User: The target is an SsgA family sporulation/cell division regulator from Streptomyces.

Target sequence: MPITLEQATGARLLTADEQELAVPATLRYTSADPQSVHFVFPPWISLDGEEVTWRFARVLLEQGMQTPAVLGNVHVRPYGPSRTVVELRAEEGVAAVTFATSVLRRFLVSSLRVGD

Starting minibinder: MRERVLRFLKRFGFDIDDARIKIEESKNGITVYIKYPNKEYTIKFIYDPEAGKYILMSIEERELQ

Modelled complex:
């Protein structure tokens, strides 16, 4: 039976130069998908009002919290001294969301216990 | 497309009755321009092909003088 860890956190969508929008997000990890993390965003962030999930490699998050890391169209890097930005890149732009690095670290530590 | 955008704007809290709204679609995104008498907004969505959804990328507000 798979075990799922969820951690609510206040994320910040970078909407313009020096502007941010508060986004309540859920960090999700499941033993059924142990190599990935899932960042779940509320329905209002999508055009059609549907919940949005970003699924990407756990190792990318771990590496990107320390130094810029890229896999596919997902980029992760430190963003100032206390935050980490996760970017979904496309031809016509970037969706960028920042998180407190301490929250991401606790989430990843907790996920090790679920993944066992 | 226009009805999907208007529905989004209403849910997000924009008053669409007082606005002039222009929508530009591209292969991988949507740009919405919302103009009021004294300000305008530009909202961009990018298409995430793995999720099959347009997601909010940016909102920019500019005051008009």

Expert: All structures and binding effects here are computed predictions, untested by experiment.

User: The first design edits the binder from S to L at position 26 and A to S at position 51. S26 hydrogen-bonds to target E92, while A51 has no steady contact. What happens?

Expert: Predicted binding is much stronger, and this becomes the parent. L26 rests against target E92, and S51 makes no steady contact. Leucine may cover the glutamate's nonpolar stem, though neither edit is tried alone.

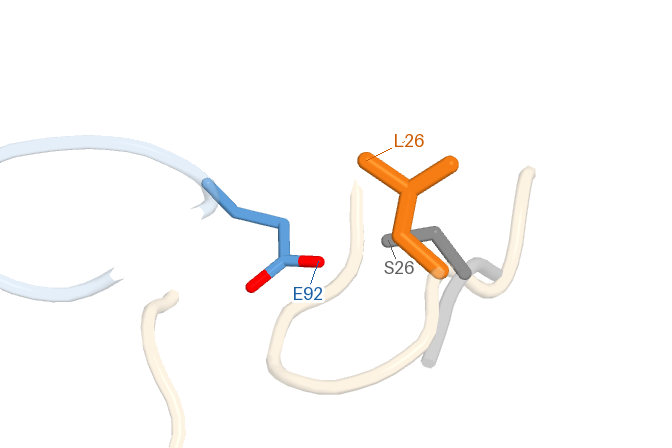
S to L at position 26 beside target E92, with the old side chain gray, the new one orange and target residues blue. The close-ups each come from a single predicted structure, whose polar contacts are dashed; some don't hold up in repeat predictions, and the text doesn't count them.

User: What about F to M at position 12, N to G at position 28 and L to M at position 56? F12 touches target L21 and W44, N28 makes a backbone hydrogen bond with target E92, and L56 contacts target L13 and I45.

Expert: The score is essentially unchanged, so the parent stays. M12 and G28 only graze the target, but M56 preserves leucine's contacts, including a backbone bond to target I45. A similarly sized hydrophobic residue seems acceptable there.

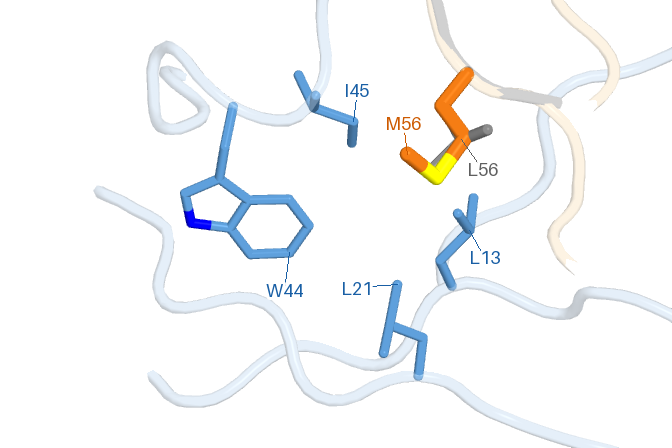
L to M at position 56, with target L13, L21, W44 and I45.

User: And E to D at position 50 with E to V at position 60? Binder E50 brushes target R55, and E60 brushes target T15 and A16.

Expert: These edits are expected to hurt. The new residues remain peripheral, while binder I59 loses its backbone bond to target T15. The previous design loses that bond harmlessly, so the cause is unclear.

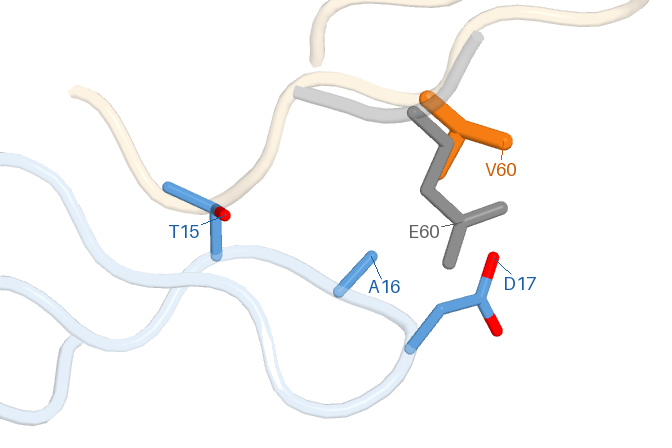
E to V at position 60, with target T15, A16 and D17.

User: How about N to K at position 28 and E to T at position 60? N28 bonds to target E92, and E60 lightly touches target T15 and A16.

Expert: Predicted binding holds level, and the parent is kept. K28 lies against target E91, perhaps replacing the lost bond, and T60 remains marginal.

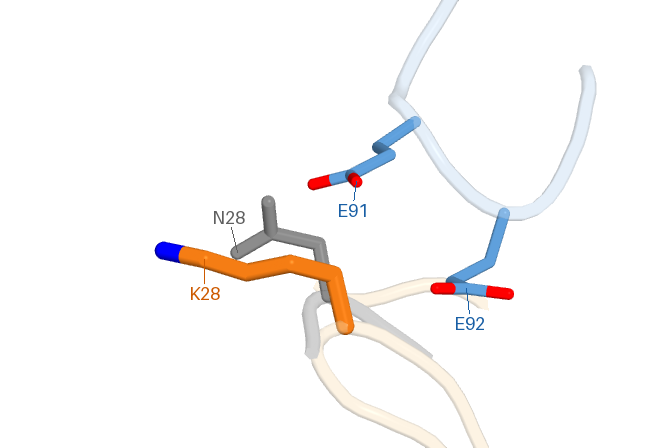
N to K at position 28, with target E91 and E92.

User: Consider R to Q at position 11, E to L at position 50 and Y to N at position 54. R11 bonds to the backbone of target L47, binder E50 grazes target R55, and Y54, on strand 4, meets target L47 through both packing and a backbone bond.

Expert: The design is far inferior by the score. Q11 and L50 make no steady contact. N54 still meets target L47, but a small polar residue probably covers it poorly. Losing the R11 bond may also matter.

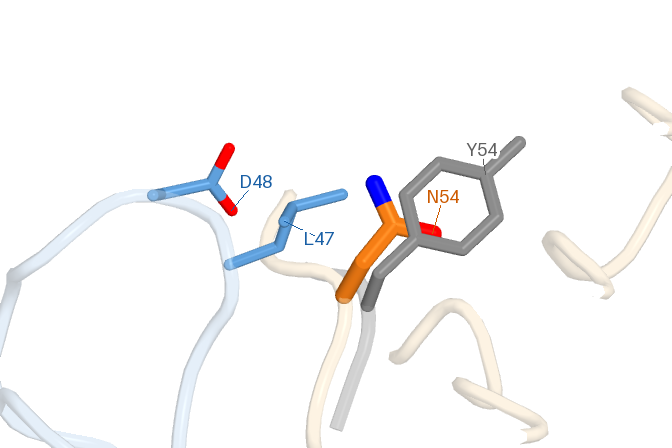
Y to N at position 54, with target L47 and D48.

User: What of F to M at position 8 and D to F at position 48? F8, in helix 1, touches target S46 and L47, and binder D48 touches target L88.

Expert: This is expected to reduce affinity sharply. M8 retains only target L47. F48 adds target A90 and A95, yet binder I46 loses target A90, so the ring may crowd its neighbor.

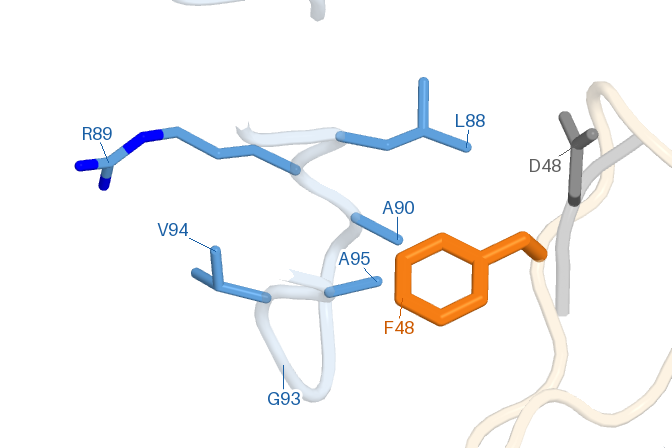
D to F at position 48, with target L88, A90 and A95.

User: And V to A at position 5 with Y to R at position 54? V5 skims target L47, while Y54 sits against it.

Expert: Predicted binding is much weaker. A5 still skims target L47. R54 gains a salt bridge to target D48, but binder R11 shifts its bond from target L47 to S46. The added charge may disturb the fit around this loop.

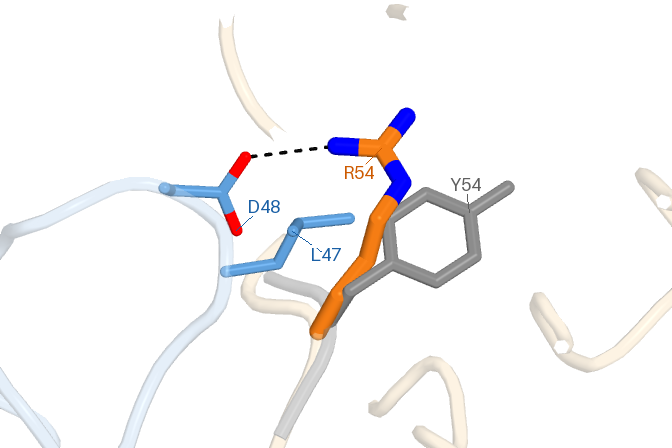
Y to R at position 54, with target L47 and D48.

User: Take K to E at position 27, Y to F at position 54 and L to A at position 56. K27 grazes target E91 and E92, Y54 contacts target L47, and L56 contacts target L13 and I45.

Expert: These are expected to hurt badly, and the binder's placement is too uncertain to read contacts. Alanine may leave a hydrophobic gap, and E27 may repel the target's glutamates.

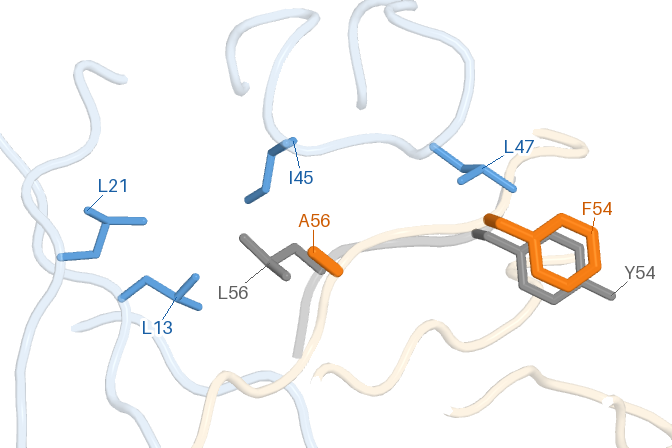
L to A at position 56 and Y to F at position 54, with target L13, I45 and L47.

User: What about I to V at position 46 and L to Y at position 56? I46, on strand 3, covers target L88, A90, G93 and A95, and L56 touches target L13 and I45.

Expert: The design is greatly inferior by the score, again with no dependable binding arrangement. Tyrosine may be too bulky for its site, or valine too short.

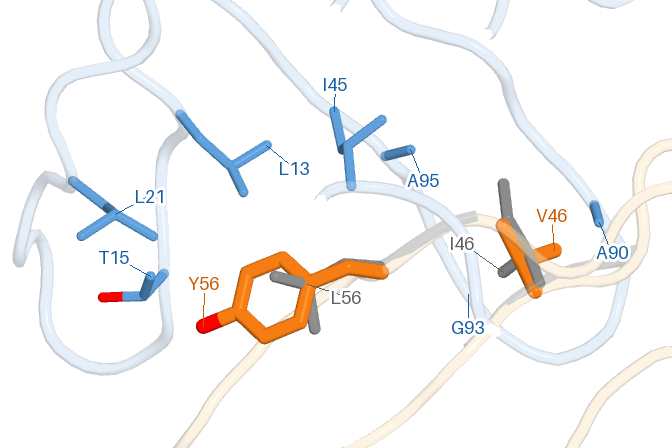
L to Y at position 56 and I to V at position 46, with target L13, I45, A90 and A95.

User: And F to L at position 12, I to M at position 46 and S to E at position 58? F12 touches target L21 and W44, I46 spans the patch around target A90, and S58 touches target T15.

Expert: A large reduction in affinity is expected. L12 loses steady contact, M46 gives up target G93 and A95, and E58 adds target A16. An earlier design tolerates thinner contact at position 12, so poorer coverage by M46 is a plausible contributor.

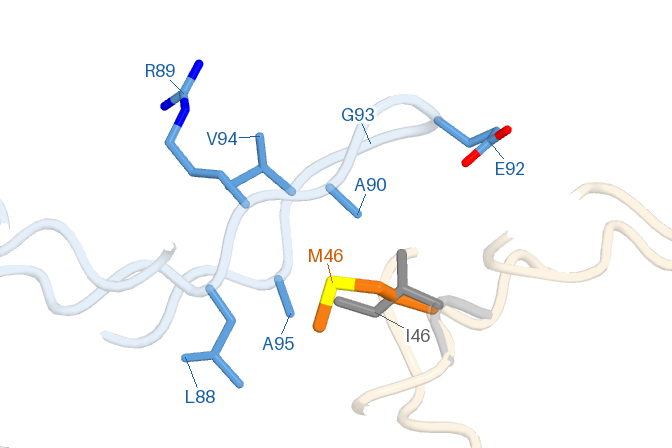
I to M at position 46, with target L88, A90, G93 and A95.

User: How about N to K at position 28, I to F at position 55 and E to T at position 60? N28 bonds to target E92, I55 touches target I45 and V52, and E60 brushes target T15 and A16.

Expert: This is expected to enhance affinity, and it becomes the parent. F55 reaches target F41, I45, V52, W54, A95 and V97, while K28 and T60 hardly engage. Those two edits are neutral together without F55, so the gain points to the ring, which probably fills this hydrophobic pocket better.

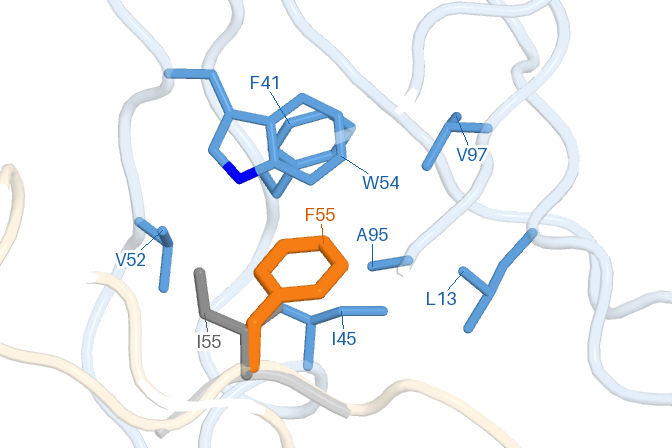
I to F at position 55, with target F41, I45, V52, W54, A95 and V97.

User: Consider D to L at position 48, Y to L at position 54 and S to D at position 58. The old residues touch target L88, L47 and T15, respectively.

Expert: The score hardly moves, so the parent remains. L48 makes only glancing contacts, L54 keeps its hold on target L47, and D58 bonds to the backbone of target A16. Binder I59 loses its bond to target T15, so gains and losses may cancel.

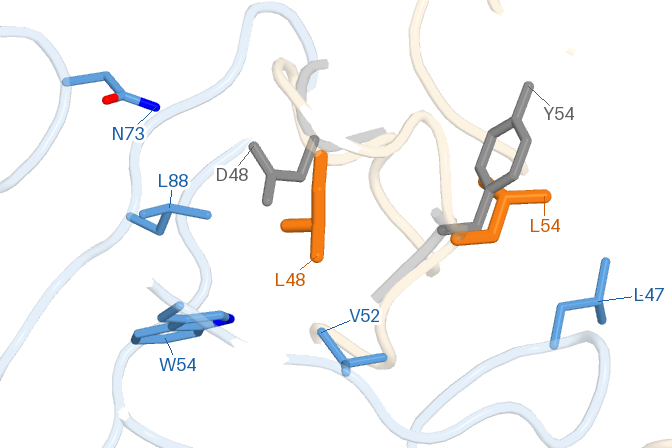
Y to L at position 54 and D to L at position 48, with target L47, V52, W54 and L88.

User: What about just Y to L at position 54 and S to D at position 58, where the parent touches target L47 and T15?

Expert: Predicted binding again matches the parent, which is retained. L54 and D58 make the same contacts as before, suggesting that leucine at position 48 adds little.

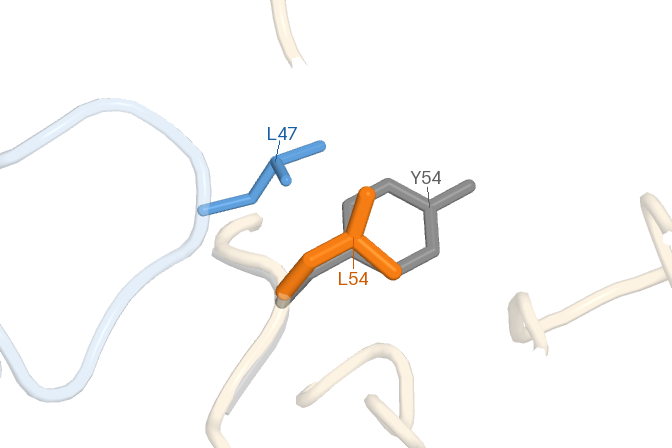
Y to L at position 54, with target L47.

User: And R to K at position 4, K to E at position 22 and Y to L at position 54? R4 forms a salt bridge with target D48, R4 and Y54 both touch target L47, and K22 has no steady contact.

Expert: Predicted binding is far weaker. K4 and L54 retain the old contacts, and E22 stays clear of the target, so the contacts do not explain the drop.

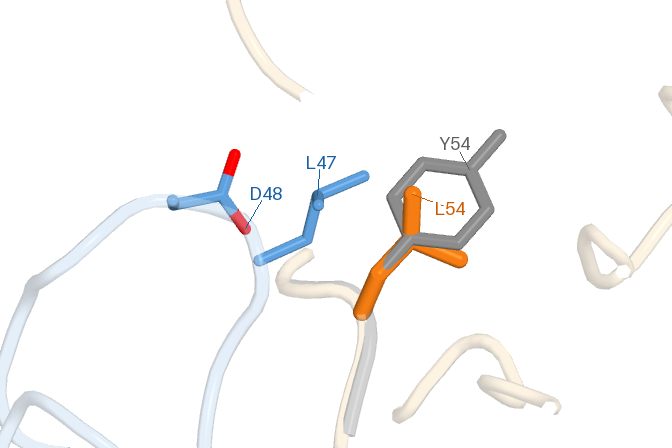
Y to L at position 54, with target L47 and D48.

User: What about only R to K at position 4 and Y to L at position 54, both beside target L47?

Expert: The pair is also expected to hurt greatly, so E22 is not needed for the loss. K4 keeps the salt bridge but leaves target L47, and binder R11 loses its bond there. Two smaller side chains may support this loop less well.

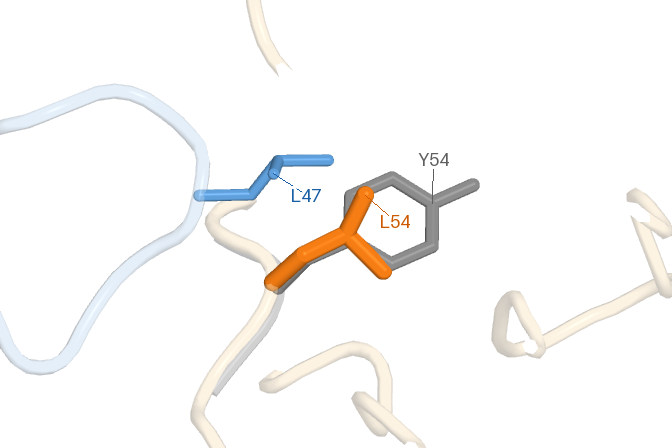
Y to L at position 54, with target L47.

User: Take R to H at position 11, L to Q at position 26 and K to Y at position 27. R11 bonds to target L47, L26 touches target E92, and K27 forms a salt bridge with target E91.

Expert: The design is markedly inferior by the score. H11 meets target W44 instead, Q26 still touches target E92, and Y27 loses the salt bridge. Removing positive charges near acidic target loops may be costly.

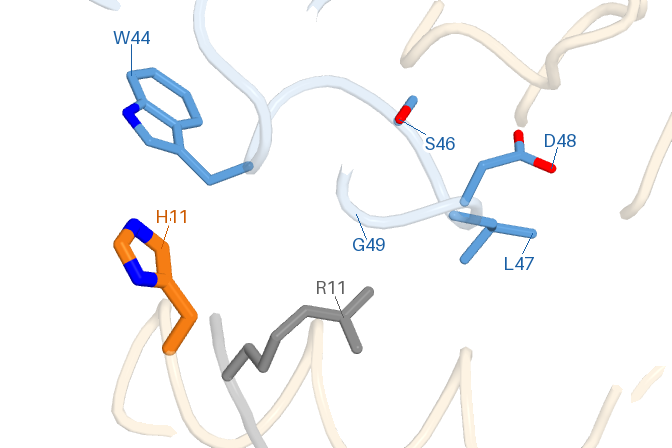
R to H at position 11, with target W44, L47 and D48.

User: And R to K at position 4 with S to D at position 58? R4 contacts target L47 and D48, and S58 touches target T15.

Expert: Predicted binding is weaker. K4 retains arginine's contacts, and D58 again bonds to target A16. Every design with K4 declines, whereas D58 also appears in neutral ones, suggesting arginine's broader charged group fits better.

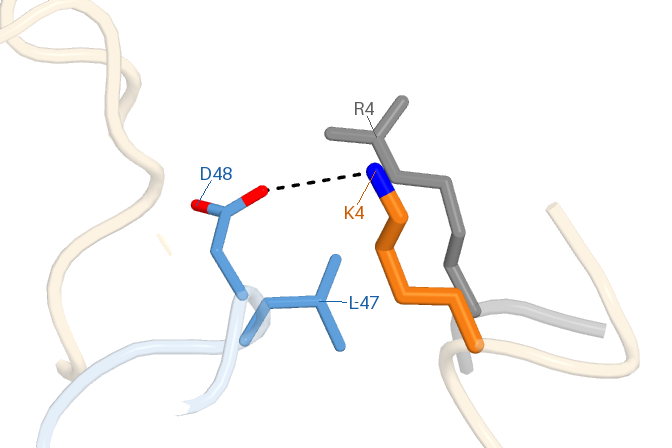
R to K at position 4, with target L47 and D48.

User: What of F to L at position 55, L to F at position 56 and M to W at position 57? F55 fills the pocket by target W54, L56 touches target L13 and I45, and M57 lies over target G93 and V94.

Expert: These are expected to reduce affinity greatly, and the complex cannot be modeled reliably. Leucine may underfill the pocket while the new rings crowd the strand.

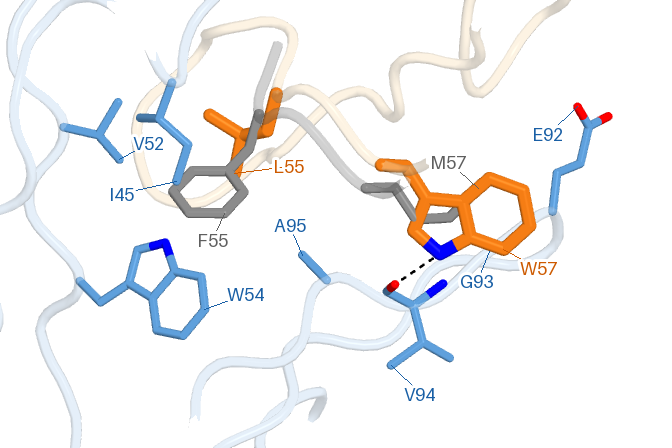
M to W at position 57 and F to L at position 55, with target V52, W54, G93 and V94.

User: Which design is best overall, and what does this target want?

Expert: The best carries L26, K28, S51, F55 and T60, with predicted binding much stronger than at the start: MRERVLRFLKRFGFDIDDARIKIEELKKGITVYIKYPNKEYTIKFIYDPESGKYFLMSITERELQ

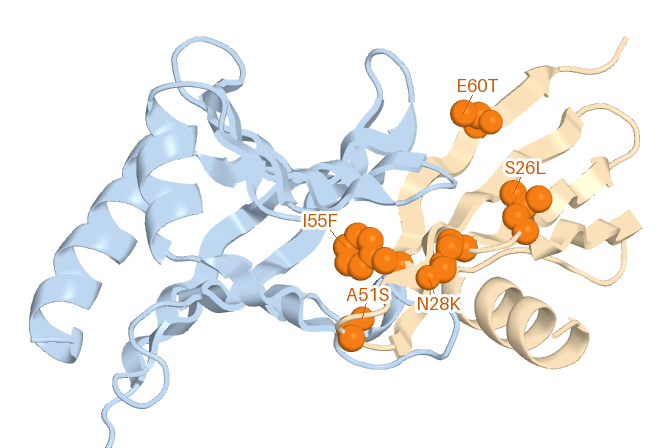
The final complex, with the target pale blue, the binder pale orange and side chains that differ from the start as orange spheres.

The predictions favor a binder strand whose backbone bonds to target L47, I45 and T15, with phenylalanine at position 55 in the hydrophobic pocket. They also favor leucine or methionine at 56, isoleucine at 46 and, tentatively, leucine at 26 and lysine at 27 beside the target's glutamates. Around target L47 and D48, they favor keeping binder R4, F8, R11 and Y54.

They disfavor lysine at 4, asparagine or arginine at 54, alanine or aromatic rings at 56, and phenylalanine at 48, though each appears only alongside other edits.